# Substitutions in a minibinder against a JAB domain protein

The binder covers a surface made of an exposed strand near the target's N terminus and the helices beside it. The target is a JAB domain-containing protein from Lactobacillales, and the binder is a 93-residue miniprotein whose first strand pairs with that exposed strand.

Target sequence: MEKEIILQEISAVYQTKNDVKVPIKRCTNAWEVGYFFSKEIGNLTQERLVALFLNTKNEVLAYSVITQGTINQSIANPRDILQRALLTNSAGVIIAHNHPSGNLTPSEDDKRSTKRLKECCEWMGITLLDHFIVSEESHLSFASQGLL

Starting binder sequence: MTARERRRRNFQRFAEVMGMSPDEFVEYLRNLYRRIARDESGLRSRIIRLLDNGREYWLEAMLQDGLLYLALLDADSNLVAPIIVDADGRVVS

Here is the predicted structure of the unmutated complex.
């Protein structure tokens, strides 16, 4: 039987988004980063997972919405995040999602998925620097809680 | 299992998913390494979606410090066969 394997190479282009401003040049302050995410997604009525992609100096290369909408599990497929990180030559990633309830407590699925994402990133030389859970007025950092 | 044994097993599994003999896969990796290394845009990675009769895999490659890091992910993002190869397409021992 002839091999019927199809290979499709993925490419990406940067697009300037006029509706999102990232005021942080360098992500070195967890409170400042968490505040940014709270302002961006903290008041949304549906869960949204977003990411900042960083160079080796923790400067922001790109911002991306990864997933939107409610599911039984809240953390994005590592493939989606890793692909974006690779295609932007990123050294680091910070992710965030909101809890519309306002309860910032990480679920067990949040913890498992974050650990899985961290492991996948590390294999490819990319650091998952933090995961924020946010609401309109507050945020929780996985790194600060020893969960990362 | 030793790290060397794991790497050899992962290489074979990767080649099988790609539908290649070991020699074909070595040559494929050598060419991939060169293409990334010579990329004038500075992009040090390639992402290749693989479709095999309804099965979906993702080959993710990144060149760093003279080594090509490769991960084969299935449709659920499970890491199936991570390998690291040198410029000759040979698994790093």
């Amino acid at each position: 039987m002839e091999k019927e394997i199809i290979l499709q190479e993925i490419s990406a282009v940067y697009q300037t988004k006029n509706d999102v401003k990232v005021p942080i040049k360098r992500c070195t302050n967890a409170w400042e980063v968490g505040y940014f995410f709270s302002k961006e997604i903290g008041n949304l009525t549906q869960e949204r997972l977003v990411a900042l992609f960083l160079n080796t100096k923790n400067e922001v290369l790109a911002y991306s919405v990864i997933t939107q909408g409610t599911i039984n599990q809240s953390i994005a497929n590592p493939r989606d995040i890793l692909q974006r990180a690779l295609l932007t030559n990123s050294a680091g990633v910070i992710i965030a999602h909101n809890h519309p309830s306002g309860n910032l407590t990480p679920s067990e699925d949040d913890k498992r998925s974050t650990k899985r994402l961290k492991e996948c990133c590390e294999w490819m030389g990319i650091t998952l620097l933090d995961h924020f859970i946010v609401s309109e007025e507050s945020h929780l950092s996985f790194a600060s809680q020893g969960l990362l | 299992m030793t790290a060397r044994e794991r790497r050899r097993r992962n290489f074979q599994r990767f080649a099988e998913v790609m539908g290649m003999s070991p020699d074909e896969f070595v040559e494929y990796l050598r060419n991939l390494y060169r293409r990334i290394a010579r990329d004038e845009s500075g992009l040090r990675s390639r992402i290749i979606r693989l479709l095999d009769n309804g099965r979906e895999y993702w080959l993710e490659a990144m060149l760093q410090d003279g080594l090509l890091y490769l991960a084969l992910l299935d449709a659920d993002s499970n890491l199936v066969a991570p390998i690291i190869v040198d410029a000759d397409g040979r698994v790093v021992s």

All structures and binding effects here are computed predictions, not laboratory measurements. Each variant is built on the running best, initially the starting design, and compared with it. Residues belong to the binder unless marked as the target's.

## A75->R

Which way does A75->R shift affinity for the target? Neither way; predicted affinity is about unchanged. This loop position only grazes target R79, whether it holds alanine or arginine. Elsewhere, E56 loses its salt bridge to target R79, while R44 gains contact with target N89. These changes may offset each other, or may both matter little. The starting design stays.

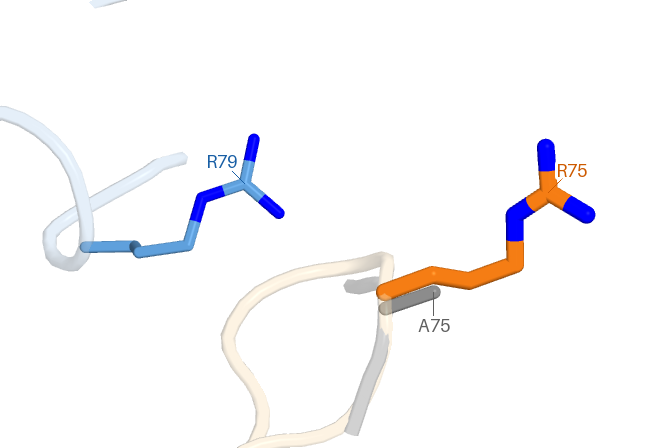
A75->R beside target R79, with the old side chain in gray, the new one in orange and the target in blue. In every panel, a dashed line is a polar contact in that particular model; only those that persist from model to model count as bonds in the text.

## D76->Q

Could D76->Q cost the binder some of its grip? No, the modelled grip stays much as before. The loop backbone at D76 hydrogen-bonds to target R116, whereas Q76 only brushes that residue. The bond therefore seems dispensable, but glutamine offers no advantage and is not kept.

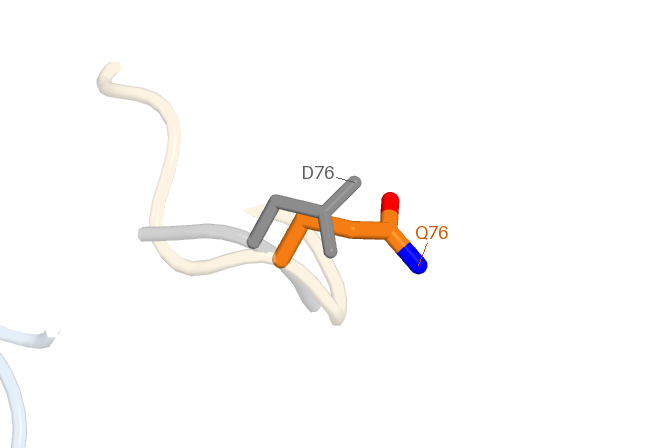
D76->Q, with no target residue close enough to be drawn.

## L50->S

Does L50->S bring stronger binding than the running best? No, predicted binding weakens sharply. L50, in the first strand, rests against target I5 and L7. With serine, the binder has no reliable placement on the target. A small polar side chain probably cannot cover these hydrophobic residues, and serine also supports a strand less well. Leucine stays.

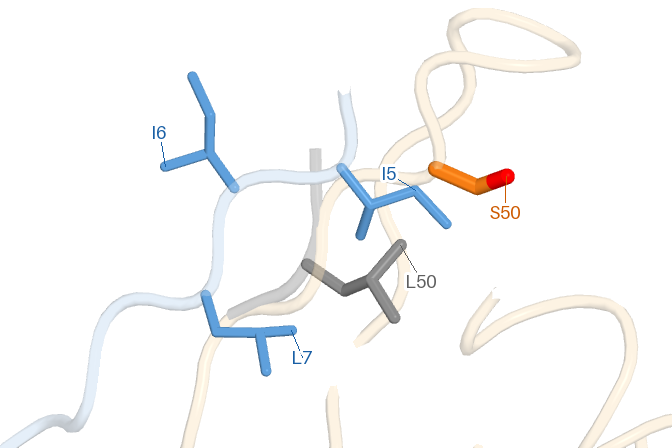
L50->S laid onto the earlier design's pose, with target I5, I6 and L7.

## M18->Q

How would M18->Q change the interaction with the target? It is predicted to make little difference. M18 reaches from the first helix to target L7, while glutamine only skims target I5 and L7. Methionine's contact appears to be a minor one, and the running best is unchanged.

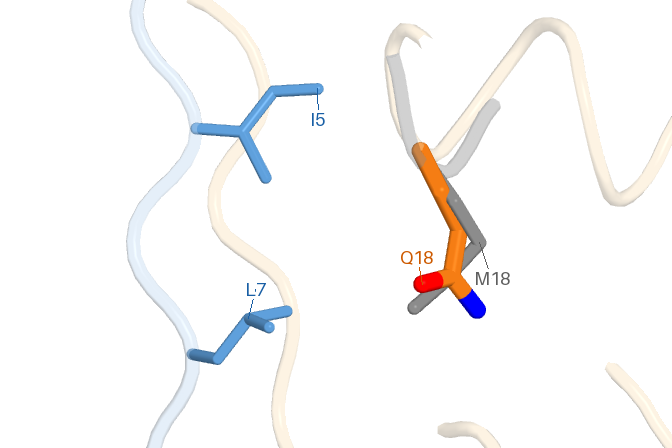
M18->Q with target I5 and L7.

## S45->T, L70->W and S77->D

In which direction do S45->T, L70->W and S77->D push binding? Downward, the prediction says, and the variant is set aside. S45, in the first strand, touches target L86 and hydrogen-bonds to its backbone. Loop residue S77 lies against target P78 and hydrogen-bonds to target N77, R116 and the R79 backbone. L70, in the third strand, has no consistent target contact. The variant cannot be placed with confidence, so its contacts are unknown and no single substitution can be blamed.

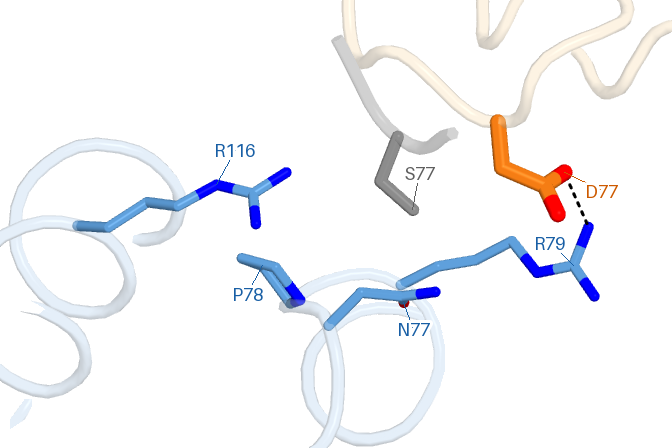
S77->D with target N77, P78, R79 and R116.

## S45->A and L50->V

Which way does affinity move with S45->A and L50->V? It is expected to stay about level. Alanine still touches target L86 but cannot make serine's hydrogen bond. Valine keeps contact with target L7 and lets go of target I5, while N53 gains a backbone hydrogen bond with target E4. Unlike serine, valine is hydrophobic and favors strands, which may explain why position 50 accepts it here. The pair is not carried forward.

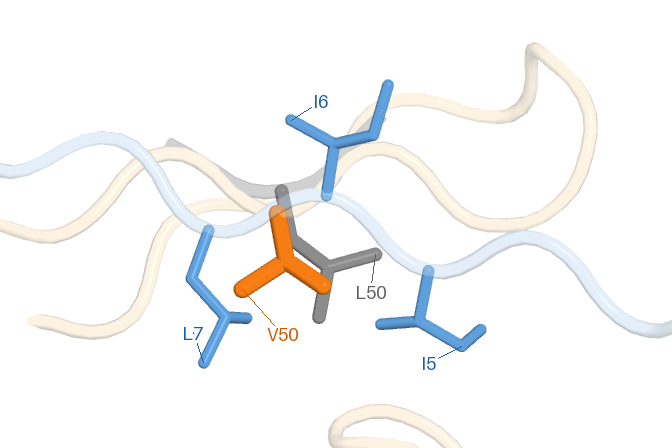
L50->V with target I5, I6 and L7.

## Y69->R

Could Y69->R loosen the binder's hold? No, the predicted hold tightens. Y69, in the third strand, leans on target M124. Arginine preserves that contact and adds a hydrogen bond to the backbone of target W123. Carbonyls at the end of a helix often lack partners, so a long, positively charged donor plausibly suits this spot. This variant becomes the running best.

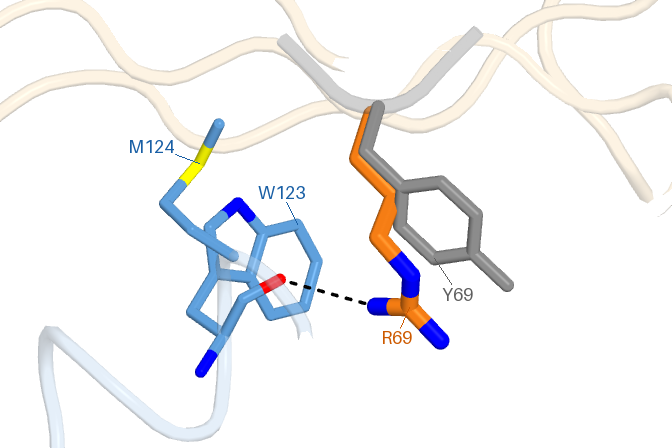
Y69->R with target W123 and M124.

## L51->E and N53->Q

Do L51->E and N53->Q give stronger binding than the running best? No, computed binding roughly matches it. Strand position 51 keeps its hydrogen bond with target I6, which joins backbone to backbone and needs no particular side chain. Loop position 53 hardly reaches target K3 before or after. D52 gains a salt bridge with target K3 without evident net benefit, and neither substitution is kept.

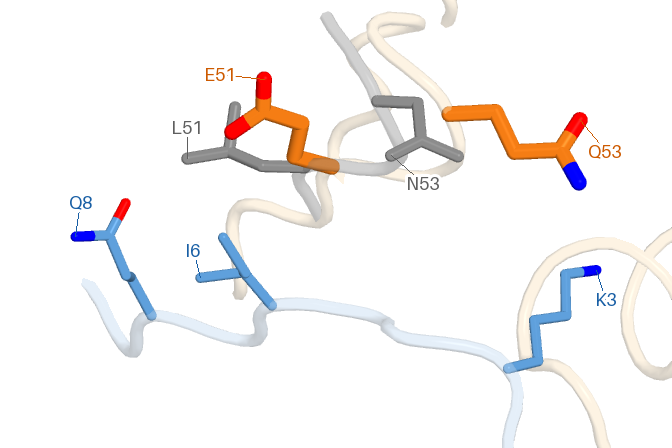
L51->E and N53->Q with target K3, I6 and Q8.

## G19->L and A71->I

How would G19->L and A71->I alter the interaction? They are predicted to strengthen it greatly. Loop residue G19 scarcely meets target I5, whereas leucine lies along target K3, E4 and I5. In the third strand, isoleucine turns alanine's marginal contact with target W123 and M124 into close packing.

Elsewhere, R69 reaches target G125 and S77 gains a hydrogen bond to the target R79 backbone, while W58 leaves target Q83 and L70 loses a backbone hydrogen bond to target W123. Both larger side chains probably bury surface that was left uncovered, though their shares cannot be separated here. Both join R69 in the running best.

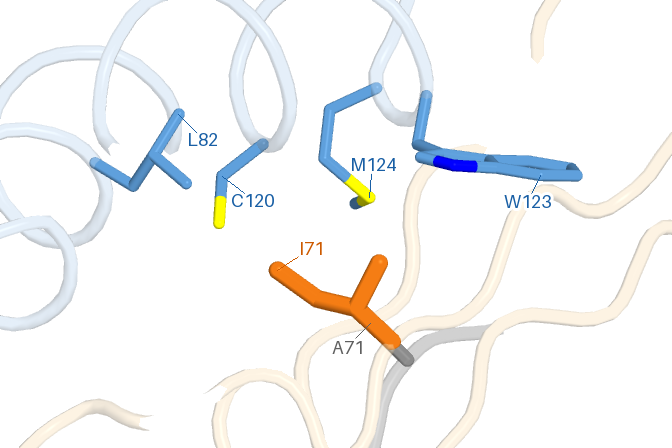
A71->I with target L82, C120, W123 and M124.

## L43->M, L50->V and I71->L

In which direction do L43->M, L50->V and I71->L send binding? Steeply downward in the model, so the running best stands. Loop position 43 still meets target L87, position 50 still meets target I5 and L7, and position 71 still meets target W123 and M124. These contacts do not explain the loss. Because V50 is tolerated alongside A45, a poorer fit at 43 or 71 is a reasonable guess.

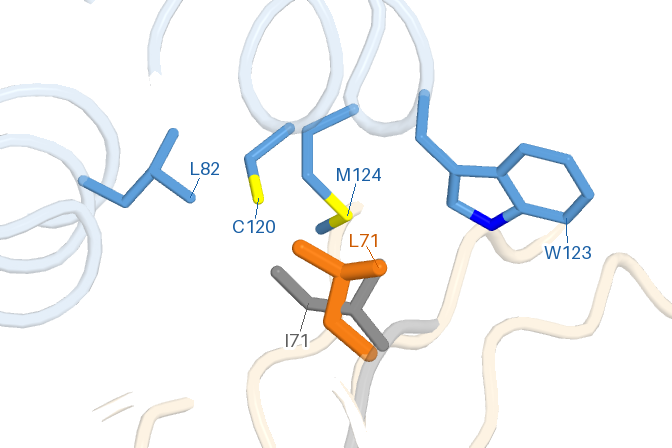
I71->L with target L82, C120, W123 and M124.

## L51->M, E60->I and A61->M

Which way do L51->M, E60->I and A61->M shift affinity? Downward; predicted affinity drops. M51 retains leucine's backbone bond and packing with target I6. In the second strand, position 60 trades target L86 for target L82, and position 61 remains at the fringe of the interface.

Contacts also disappear between M18 and target L7, R44 and target N89, and I47 and target L86. Such scattered losses suggest that the binder sits a little differently. The set is dropped.

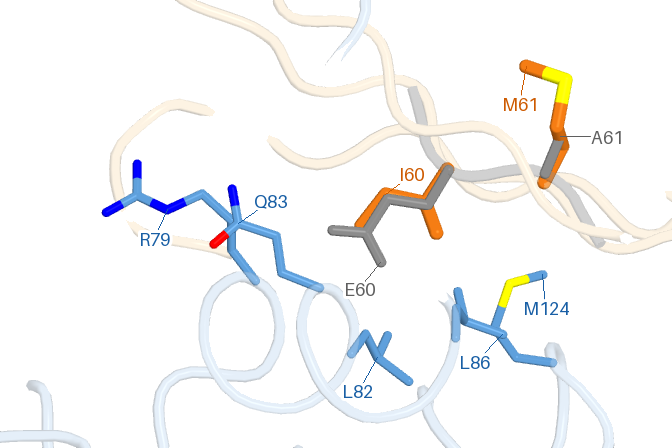
E60->I and A61->M with target R79, L82, Q83, L86 and M124.

## V17->Y and S45->Y

Could V17->Y and S45->Y cost the binder some grip? Yes, the modelled grip loosens severely, and no dependable bound arrangement emerges. V17, in the first helix, only grazes target I5, while S45 sits against target L86 and bonds to its backbone. Tyrosine may be too bulky for that close approach, although the substitution at 17 could also be responsible. Neither is kept.

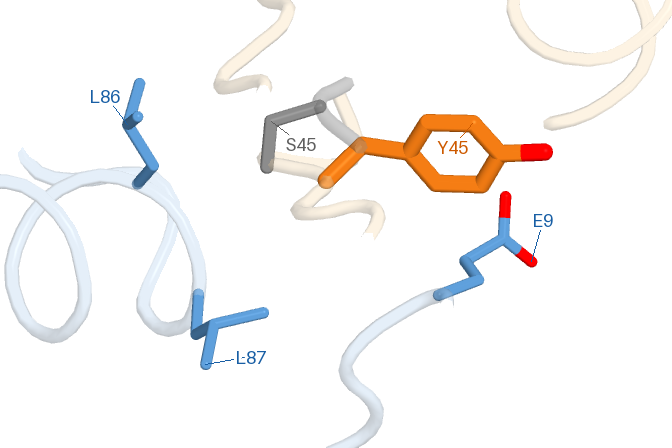
S45->Y laid onto the earlier design's pose, with target E9, L86 and L87.

## L19->A and N78->V

Do L19->A and N78->V improve on the running best? No, predicted binding weakens, and both are discarded. Alanine keeps target I5 but gives up leucine's reach to target K3 and E4. Loop position 78 moves from a faint contact with target R116 to resting on target W123.

S77 loses its hydrogen bonds to target N77 and R79, and R69 leaves target G125. New contacts from R49 to target I10, and from W58 and E60 to target Q83, apparently do not compensate. The result fits a useful role for L19 without isolating it.

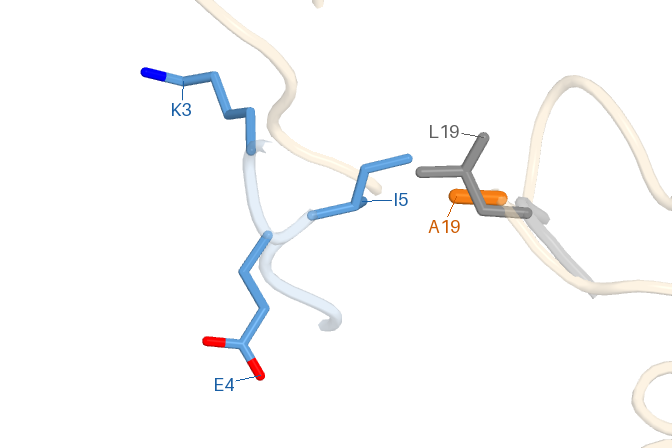
L19->A with target K3, E4 and I5.

## L51->W, R69->D and S77->D

How would L51->W, R69->D and S77->D change the interaction? They are expected to weaken it drastically. In the running best, which stays, L51 pairs with and covers target I6, R69 engages target W123, M124 and G125, and S77 meets target N77, P78 and R79. The variant has no trustworthy pose to compare. Aspartate at 69 cannot donate arginine's hydrogen bond, which is one plausible cause, but the bulk of W51 or the charge of D77 may also contribute.

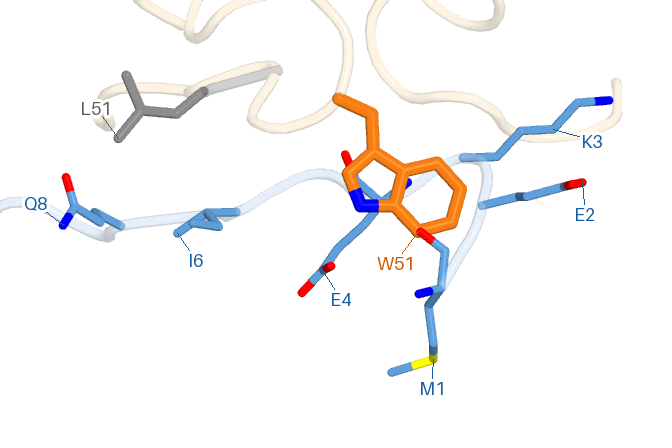
L51->W laid onto the earlier design's pose, with target M1, E2, K3, E4, I6 and Q8.

## E60->D, S77->A and N78->S

Where do E60->D, S77->A and N78->S push binding? Nowhere much; computed binding stays put, as does the running best. The shorter acid at 60 still touches target L86, and position 78 remains barely within reach of target R116. Alanine at 77 loses serine's packing against target P78 and its hydrogen bonds to target N77 and the R79 backbone. Those bonds seem expendable, so their loss alone probably does not explain the variants containing D77.

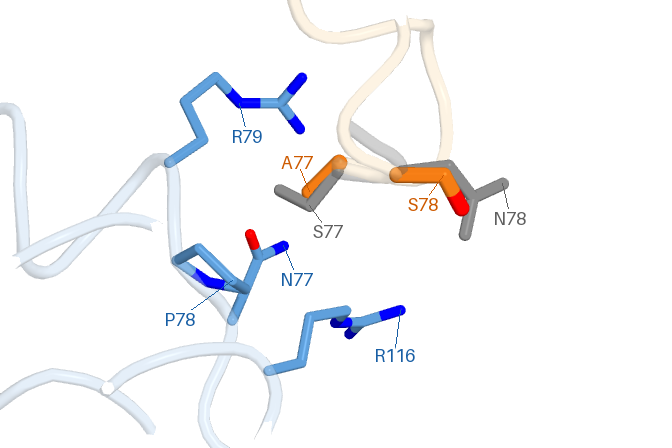
S77->A and N78->S with target N77, P78, R79 and R116.

## L43->N, Q64->S and P82->V

Which way does affinity go with L43->N, Q64->S and P82->V? Downward; predicted affinity falls a long way. Asparagine loses leucine's contact with target L87, and serine loses the second strand's light touch on target G125. In the fourth strand, valine meets target W123 as proline does.

M18, R44 and E60 also lose their contacts with target L7, N89 and L86, respectively. Removing a hydrophobic anchor at 43 is a likely cause, though it is not tested alone. None of these is retained.

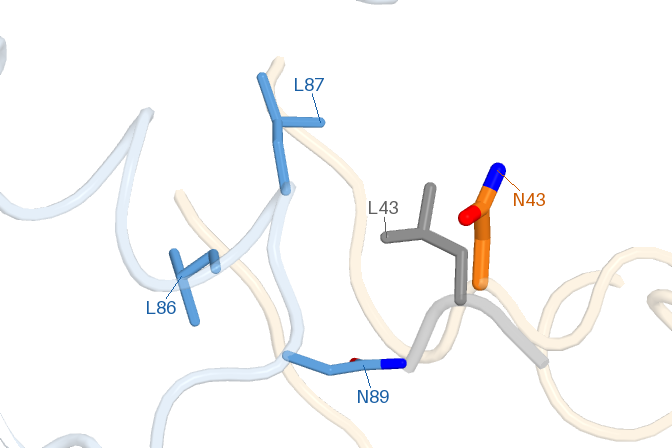
L43->N with target L86, L87 and N89.

## L50->V, D52->S and M62->H

Could L50->V, D52->S and M62->H weaken the binder's grip? No, the predicted grip tightens. V50 covers target I5 and L7 as leucine does, and position 52 still only brushes target E4 and I5. In the second strand, histidine keeps methionine's contact with target L86 and replaces packing against target M124 with a hydrogen bond to its backbone.

N53 now bonds to the target E4 backbone, extending the strand pairing, and Q64 bonds to the target G125 backbone. These added bonds may account for the gain, which belongs to the set as a whole. All three substitutions are carried forward.

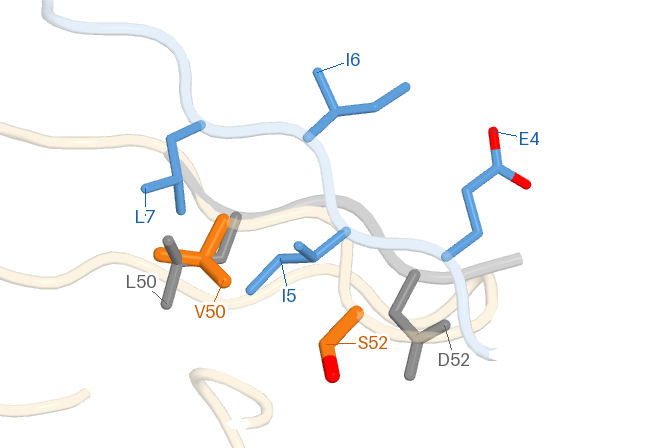
L50->V and D52->S with target E4, I5, I6 and L7.

## G19->L, L50->V, D52->S, M62->H, Y69->R and A71->I together

The overall best design carries these substitutions. Its interface is confidently modelled, and it is predicted to bind far better than the start.

Final binder sequence: MTARERRRRNFQRFAEVMLMSPDEFVEYLRNLYRRIARDESGLRSRIIRVLSNGREYWLEAHLQDGLLRLILLDADSNLVAPIIVDADGRVVS

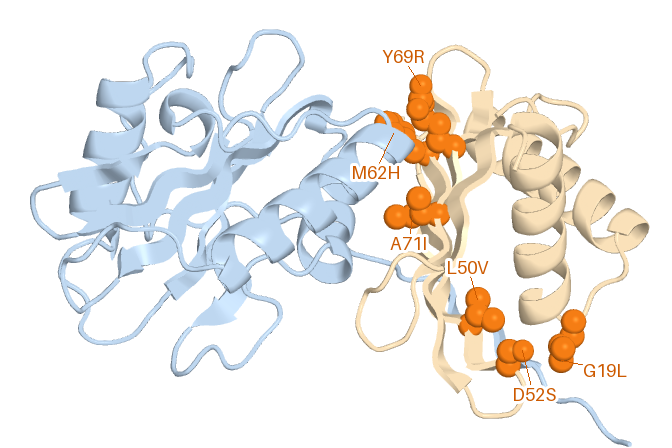
The whole final complex, with the target in pale blue, the binder in pale orange and side chains that differ from the start as orange spheres.

## What this target wants from a binder

The predictions favor a strand that pairs with the target's, through the backbones of binder positions 47, 49, 51 and 53 opposite target I10, Q8, I6 and E4. Hydrophobic side chains surround this pairing: leucine or valine at 50 over target I5 and L7, leucine at 19 beside target I5, and L43 and I47 against target L87.

Around target W123 and M124, they favor isoleucine at 71 for packing, with hydrogen-bond donors that reach the target backbone. Arginine at 69 has the clearest support, since it is tested alone, while histidine at 62 is supported as part of a group. Small residues, serine or alanine, are accepted at 45 and 77.

The predictions argue directly against serine at 50. With less certainty, because the substitutions come in groups, they also discourage a polar residue at 43, bulky aromatics at 45 or 51, and aspartate at 69 or 77. Even conservative hydrophobic swaps at 43 and 71 call for care, since keeping the same contact partners does not guarantee the same predicted affinity.